User: The target is Dynactin subunit 1: MSLQLGSRVEVTGKNVLGTVAYLGNTSFAVGKWVGIILDEPKGKNNGLVNGKQYFECDENCGLFVKQNQLTLIDESGNRIDLSSLETSTPASKLVTPKAGSRLSR

The starting minibinder is: SQRYALVLKLRERLKALAPQYVVDAVINEALDEVMAKYGPYLGYGHVEDIADKMVEHFRARGVDVTKHPLAIAGAVSDALEEVIEEERARQ

In silico complex, binder last:
Amino acid sequence: MSLQLGSRVEVTGKNVLGTVAYLGNTSFAVGKWVGIILDEPKGKNNGLVNGKQYFECDENCGLFVKQNQLTLIDESGNRIDLSSLETSTPASKLVTPKAGSRLSR
Amino acid sequence: SQRYALVLKLRERLKALAPQYVVDAVINEALDEVMAKYGPYLGYGHVEDIADKMVEHFRARGVDVTKHPLAIAGAVSDALEEVIEEERARQ
């Protein structure tokens, strides 16, 4: 499981949910960033940062964080702490090959 | 200690923002305040609290960080990640 645009997330320790709107490098700081549109106005921007538009939302609904600050909420509603998945390589997802699932009639 | 390790990593990552004595003061003040509120062990949930306090203390000393608040938050997150990983390696 990894982050993608549209992923539902919670900012670790802040009890606020949001939706991933940006993933990648930015001009304001080094490294890979996650831009989030929060469900509540508990953020710090509107998607425009230092003159560059990364995404668009209402003022104070935007927030940029690093992946380790997020908990992923998967399609089943399960919470996955991304700080524990920082080395998320696809190798661990090969444990259950498609032929190994046994759906009986 | 976690605190001492954080100070060293933050000093290195923030050294370009101000003279070292200012950077050190801001780091120690921010960590003291956040740790007084949340206890002596910090995690990823405290990144924004630490970064906000650093911005506040830089501004109080006349350091213009208007274009740097995300760089400060990123430095805090990266420093915490390194310290947490080093702690796990010692366990």

All structures and binding outcomes here are computational predictions, and none is an experimental measurement.

The first variant carries N28Q, G45T and S77Y. Binder Asn28 has no stable target contact, Gly45 grazes target Thr12, Gly13 and Lys14, and Ser77 rests against target Lys66. Would it be preferred over the start?

Reply: No, the start is predicted to bind far better. The variant cannot be placed reliably on the target, so no individual substitution can be blamed.

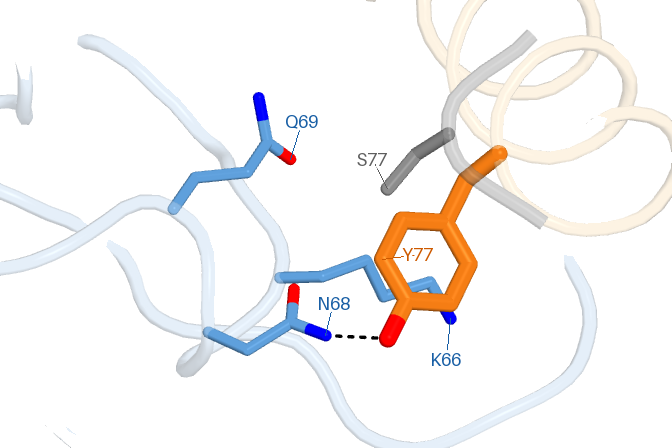
S77Y near target Lys66, Asn68 and Gln69, with the old side chain gray, the new one orange and target residues blue. These views use one predicted model apiece and draw its polar contacts as dashes; the text follows the consensus of the predictions, so the two can differ.

User: Binder Tyr44 lies against target Asn68 and Ser83, Asp49 forms a salt bridge with target Lys14, and Glu85 has no lasting partner. Does a Y44F, D49I, E85K variant bind less or more avidly?

Reply: Far less avidly, by prediction. Phe44 keeps the ring's contacts and Lys85 pairs with target Glu86, but Ile49 loses the bridge. That lost charge pair may be the cost, though it is not isolated.

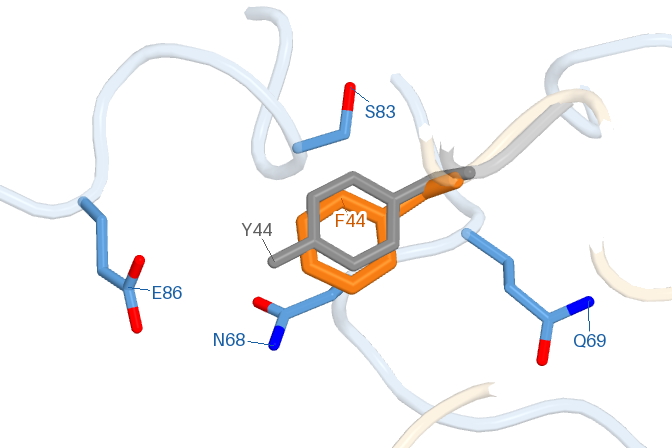
Y44F beside target Asn68, Gln69, Ser83 and Glu86.

User: What's the verdict on Y44D, E48T and L70G? Besides Tyr44, this replaces binder Glu48, which touches target Lys14, pairs with Lys44 and hydrogen-bonds to Gln69, and binder Leu70, which nestles against target Phe28, Trp33 and Phe64.

Reply: Unfavorable, with much weaker predicted binding and no dependable pose. Glycine has no side chain to cover the aromatic patch, and threonine cannot make a salt bridge, so several losses probably combine.

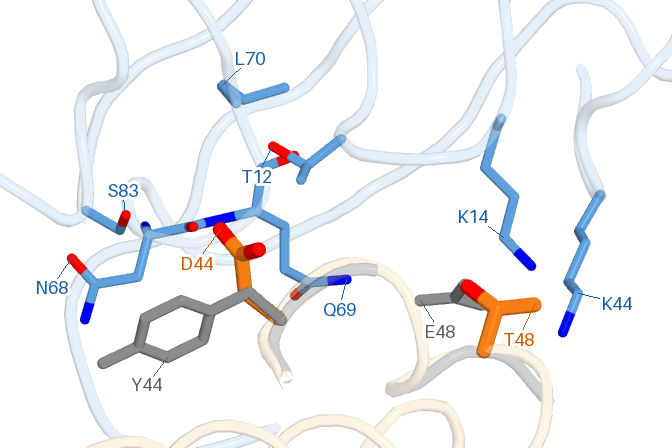
E48T and Y44D overlaid on the earlier pose, near target Lys14, Lys44, Asn68, Gln69 and Ser83.

User: Binder Asp52, in helix 3, forms a salt bridge with target Lys44. Is D52N harmful or helpful?

Reply: Very harmful, the prediction suggests, leaving the binder's placement uncertain. Asparagine is similar in size but neutral, which points to the negative charge as what matters.

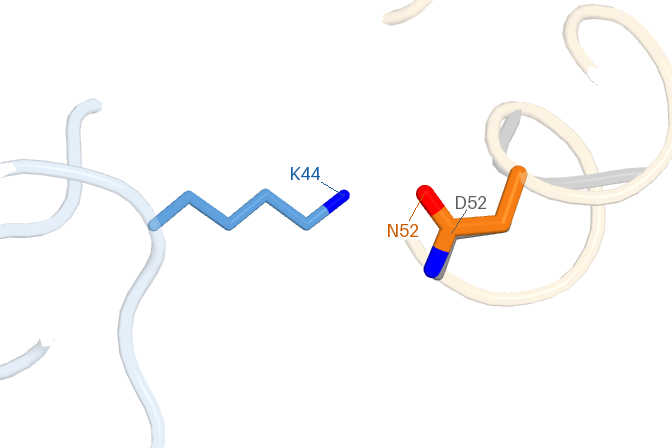
D52N overlaid on the earlier pose, beside target Lys44.

User: In the same helix, Val47 sits against target Gln69. What's the binding outcome of V47M?

Reply: A large predicted reduction, with no well-defined complex. A compact, branched side chain may fit here where the longer, flexible methionine does not.

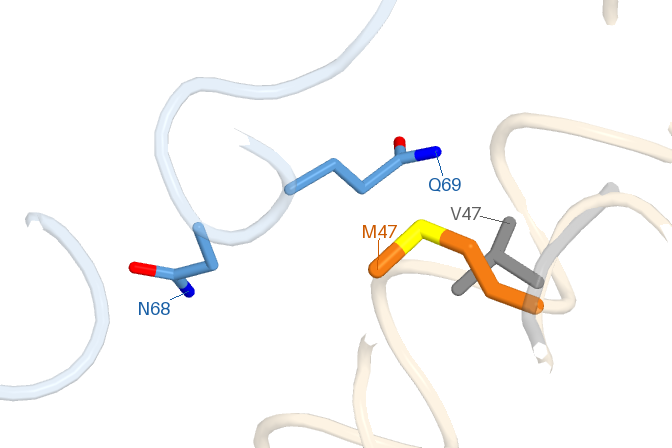
V47M overlaid on the earlier pose, near target Asn68 and Gln69.

User: What's the binding verdict on Y44N, V47K and L70R? These replace the binder residues resting on target Asn68 and Ser83, on Gln69, and on the aromatic patch.

Reply: Unfavorable: far weaker computed binding, without a trustworthy pose. Arginine plausibly pays a price for bringing charge into a hydrophobic patch, but the other substitutions could contribute too.

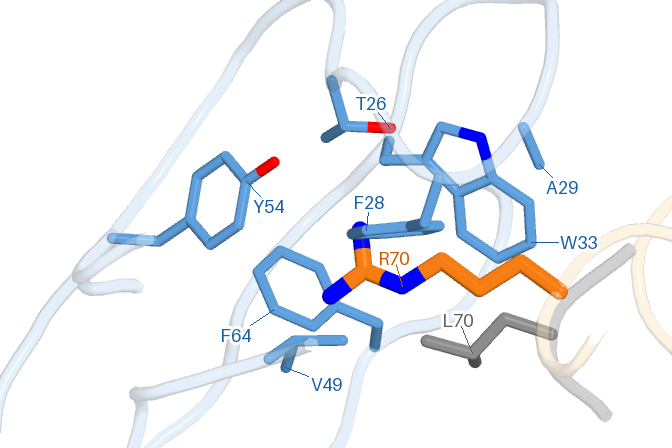
L70R overlaid on the earlier pose, among target Phe28, Trp33, Val49 and Phe64.

User: Binder Lys67, in a loop, brushes target Asn50, while Leu70 covers the aromatics and Ser77 meets target Lys66. Would a K67R, L70M, S77N variant be preferred?

Reply: No, the start is expected to bind better and remains the current lead. Arg67 gains a backbone hydrogen bond to target Asn50, and Asn77 keeps target Lys66 while bonding to Asn68 and Gln69. Met70 touches target Phe28 and Val49 but leaves Trp33 and Phe64, a loss that may outweigh the polar gains.

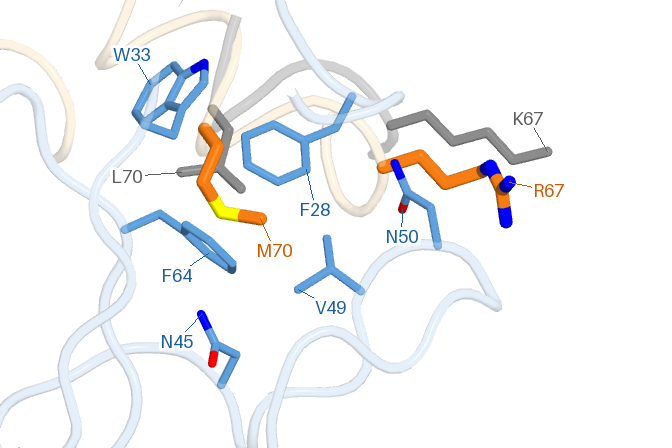
L70M and K67R with target Phe28, Trp33, Val49, Asn50 and Phe64.

User: Binder Glu48 pairs with target Lys44, Ser77 leans on target Lys66, and Arg88 skims target Ser83. Does an E48R, S77H, R88E variant bind less or more avidly?

Reply: Much less avidly in the model, which finds no convincing arrangement. Putting a positive charge opposite target Lys44 is a likely contributor.

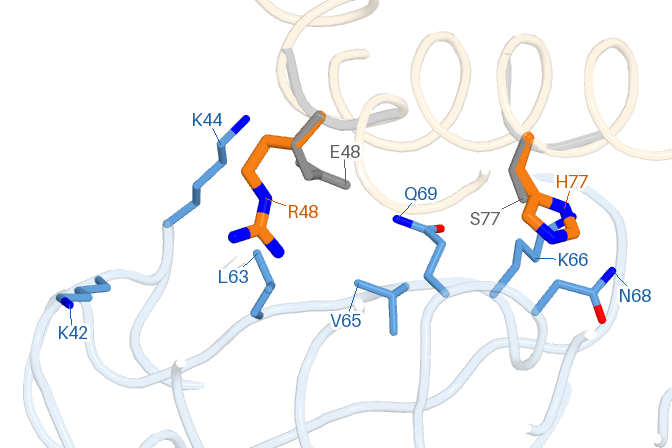
E48R and S77H overlaid on the earlier pose, near target Lys44, Lys66, Asn68 and Gln69.

User: What's the verdict on G45T, K67H and S77Y? Binder Gly45 only grazes the target's Thr12 to Lys14 stretch, Lys67 brushes target Asn50, and Ser77 contacts target Lys66.

Reply: Favorable: predicted binding improves, and this becomes the current lead. In a shifted pose, Thr45 rests on target Thr12 and makes a backbone hydrogen bond to Lys14. His67 has both backbone and side-chain hydrogen bonding with target Asn50. Tyr77 spreads across target Lys66, Asn68 and Gln69, hydrogen-bonding to Asn68.

G45T and S77Y fare badly alongside N28Q, so context matters: His67 may help seat them, or N28Q may itself be damaging.

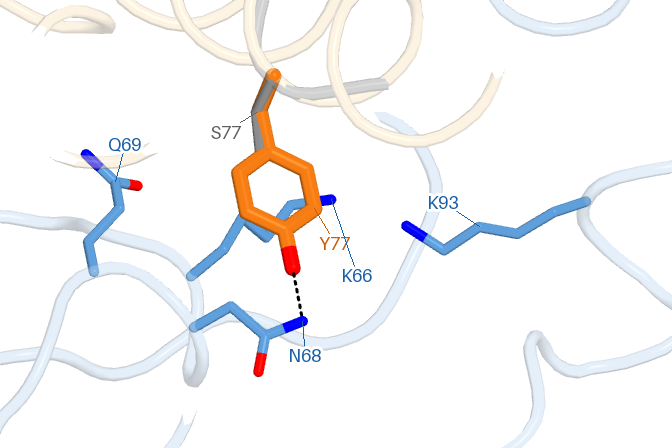
S77Y with the old binder overlaid on the new pose, near target Lys66, Asn68 and Gln69.

User: Binder Arg3 and Ala16 lack consistent target contacts, and Glu81 now lightly touches target Asn68 and Lys93. Is combining R3K, A16G and E81D harmful or helpful?

Reply: Very harmful, as modelled, with no reliable pose. Such faint contacts do not explain it, though glycine could loosen the binder's fold.

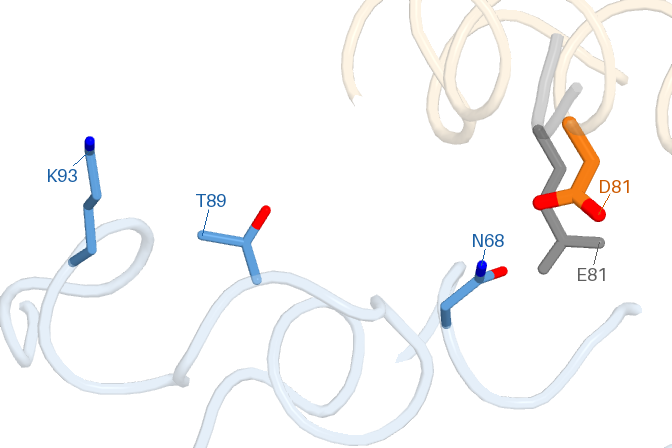
E81D near target Asn68, Thr89 and Lys93.

User: What's the binding outcome of Y21K, A71R and V83A? Binder Tyr21 and Val83 have no persistent target partners, and Ala71 skims target Phe28 and Ala29.

Reply: A predicted improvement, so all three substitutions join the current lead. Lys21 and Ala83 remain unengaged, and Arg71 only skims the same residues. The pose moves and binder His67 settles against target Asn50, suggesting an indirect benefit that cannot be assigned to one substitution.

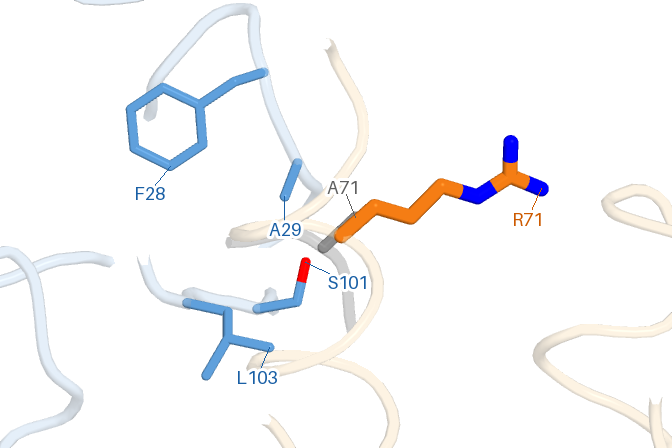
A71R near target Phe28, Ala29, Ser101 and Leu103.

User: In this lead, binder Glu81 lies near the like-charged target Glu86, while Ala73 and Arg88 hold no stable contact. What's the binding verdict on A73S, E81V and R88Q?

Reply: Unfavorable: much weaker predicted binding, and an unresolved pose. Removing an apparent repulsion is not enough here, and the contacts leave the drop unexplained.

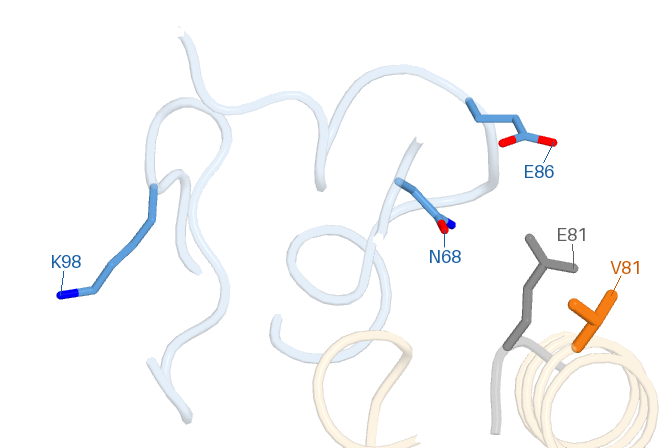
E81V near target Asn68, Glu86 and Lys98.

User: Binder His67 grips target Asn50, whereas His68 and Ala73 have no regular partners. Would an H67N, H68N, A73E variant be preferred over the current lead?

Reply: No, the current lead is predicted to bind far better. Asn67 keeps only the backbone hydrogen bond, Asn68 stays unengaged, and Glu73 grazes target Lys44, Phe64 and Gln69. As the binder shifts, its Glu48 gains a salt bridge to target Lys14, but Tyr44 leaves target Ser83, Thr45 loses its backbone bond, and Val47 leaves target Gln69. A looser loop and a displaced helix 3 may share the blame.

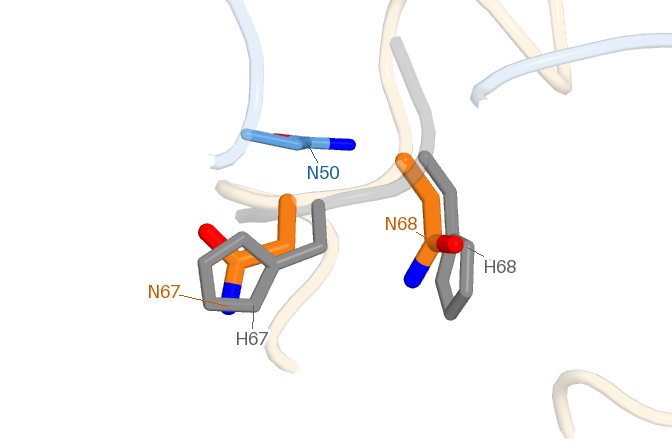
H67N and H68N beside target Asn50.

User: Is A73M alone harmful or helpful, given that binder Ala73, in helix 4, has no lasting target contact?

Reply: Very harmful, according to the prediction, with no credible placement. Lost contacts cannot account for it, but a larger side chain may crowd the fold or the nearby target surface.

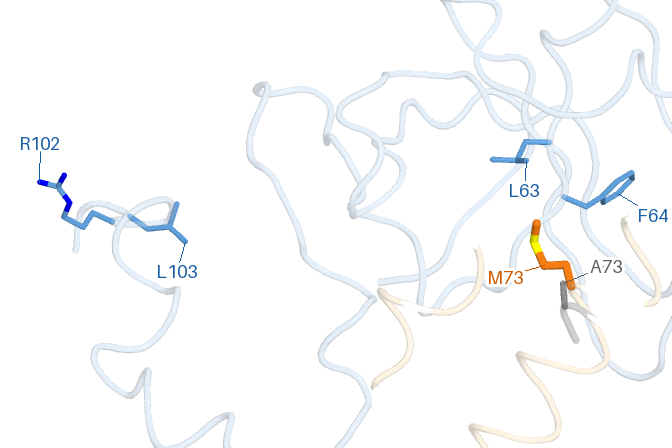
A73M near target Leu63, Phe64, Arg102 and Leu103.

User: Binder Glu48 and Asp52 pair with target Lys44, and Tyr77 covers target Lys66, Asn68 and Gln69. Does an E48Y, D52T, Y77N variant bind less or more avidly?

Reply: Far less avidly, as computed, and no clear pose emerges. Losing the acids probably hurts, consistent with D52N, and removing the tyrosine ring may add to that.

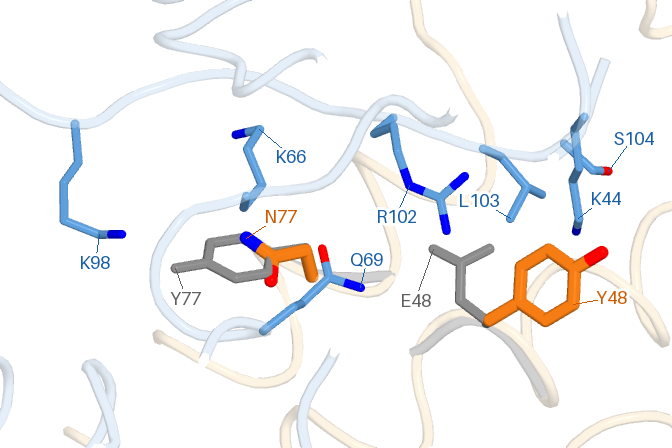
E48Y and Y77N overlaid on the earlier pose, near target Lys44, Lys66 and Gln69.

User: What's the verdict on P69L, A73P and E85K? Binder Pro69 and Ala73 make no sustained contact, and Glu85 sits near the similarly negative target Glu86.

Reply: Unfavorable, with far weaker modelled binding. None of the new residues engages steadily, the pose changes, and binder His67 loses target Asn50 entirely. Proline at 73 could distort helix 4 and move the preceding loop, though its effect is not separated from the others.

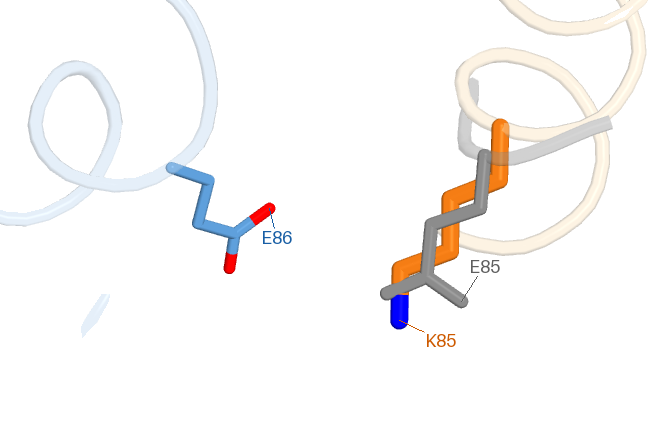
E85K beside target Glu86.

User: Binder Pro69 begins helix 4 and has no firm target contact. Is P69E harmful or helpful?

Reply: Helpful, by prediction, making this the current lead. The pose shifts, yet Glu69 finds no stable partner either, so direct contacts do not explain the gain. A freer backbone beside the His67 loop is one possibility.

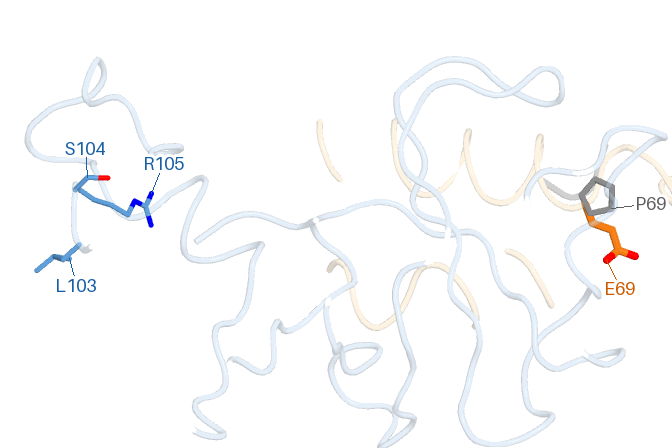
P69E near target Leu103, Ser104 and Arg105.

User: Which design is best overall?

Reply: The best is this one: SQRYALVLKLRERLKALAPQKVVDAVINEALDEVMAKYGPYLGYTHVEDIADKMVEHFRARGVDVTHHELRIAGAVYDALEEAIEEERARQ

It carries Y21K, G45T, K67H, P69E, A71R, S77Y and V83A, and is predicted to bind far better than the start, with a confidently modelled interface.

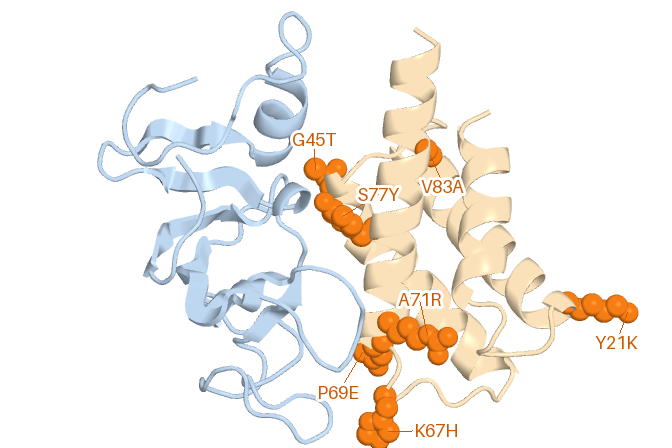
The final complex, with the target pale blue, the binder pale orange and side chains differing from the start as orange spheres.

User: What does this target want from a binder?

Reply: The predictions favor acids facing its lysines: binder Glu48 and Asp52 at target Lys44, Asp49 at target Lys14, and Asp78 at target Lys66. Only Asp52 is tested alone. They also favor leucine at binder position 70 against target Phe28, Trp33, Val49 and Phe64, a compact valine at 47 against target Gln69, and an aromatic ring at 44 over target Asn68 and Ser83.

Side chains that combine close fit with hydrogen bonding are favored as a set: binder Thr45 by target Thr12 and Lys14, His67 at target Asn50, and Tyr77 across target Lys66, Asn68 and Gln69.

The predictions argue against neutralizing or reversing the helix 3 acids, lengthening binder Val47, or replacing binder Leu70 or His67. Binder Ala73 is also best kept, since every variant that changes it fares far worse despite its lack of direct contacts.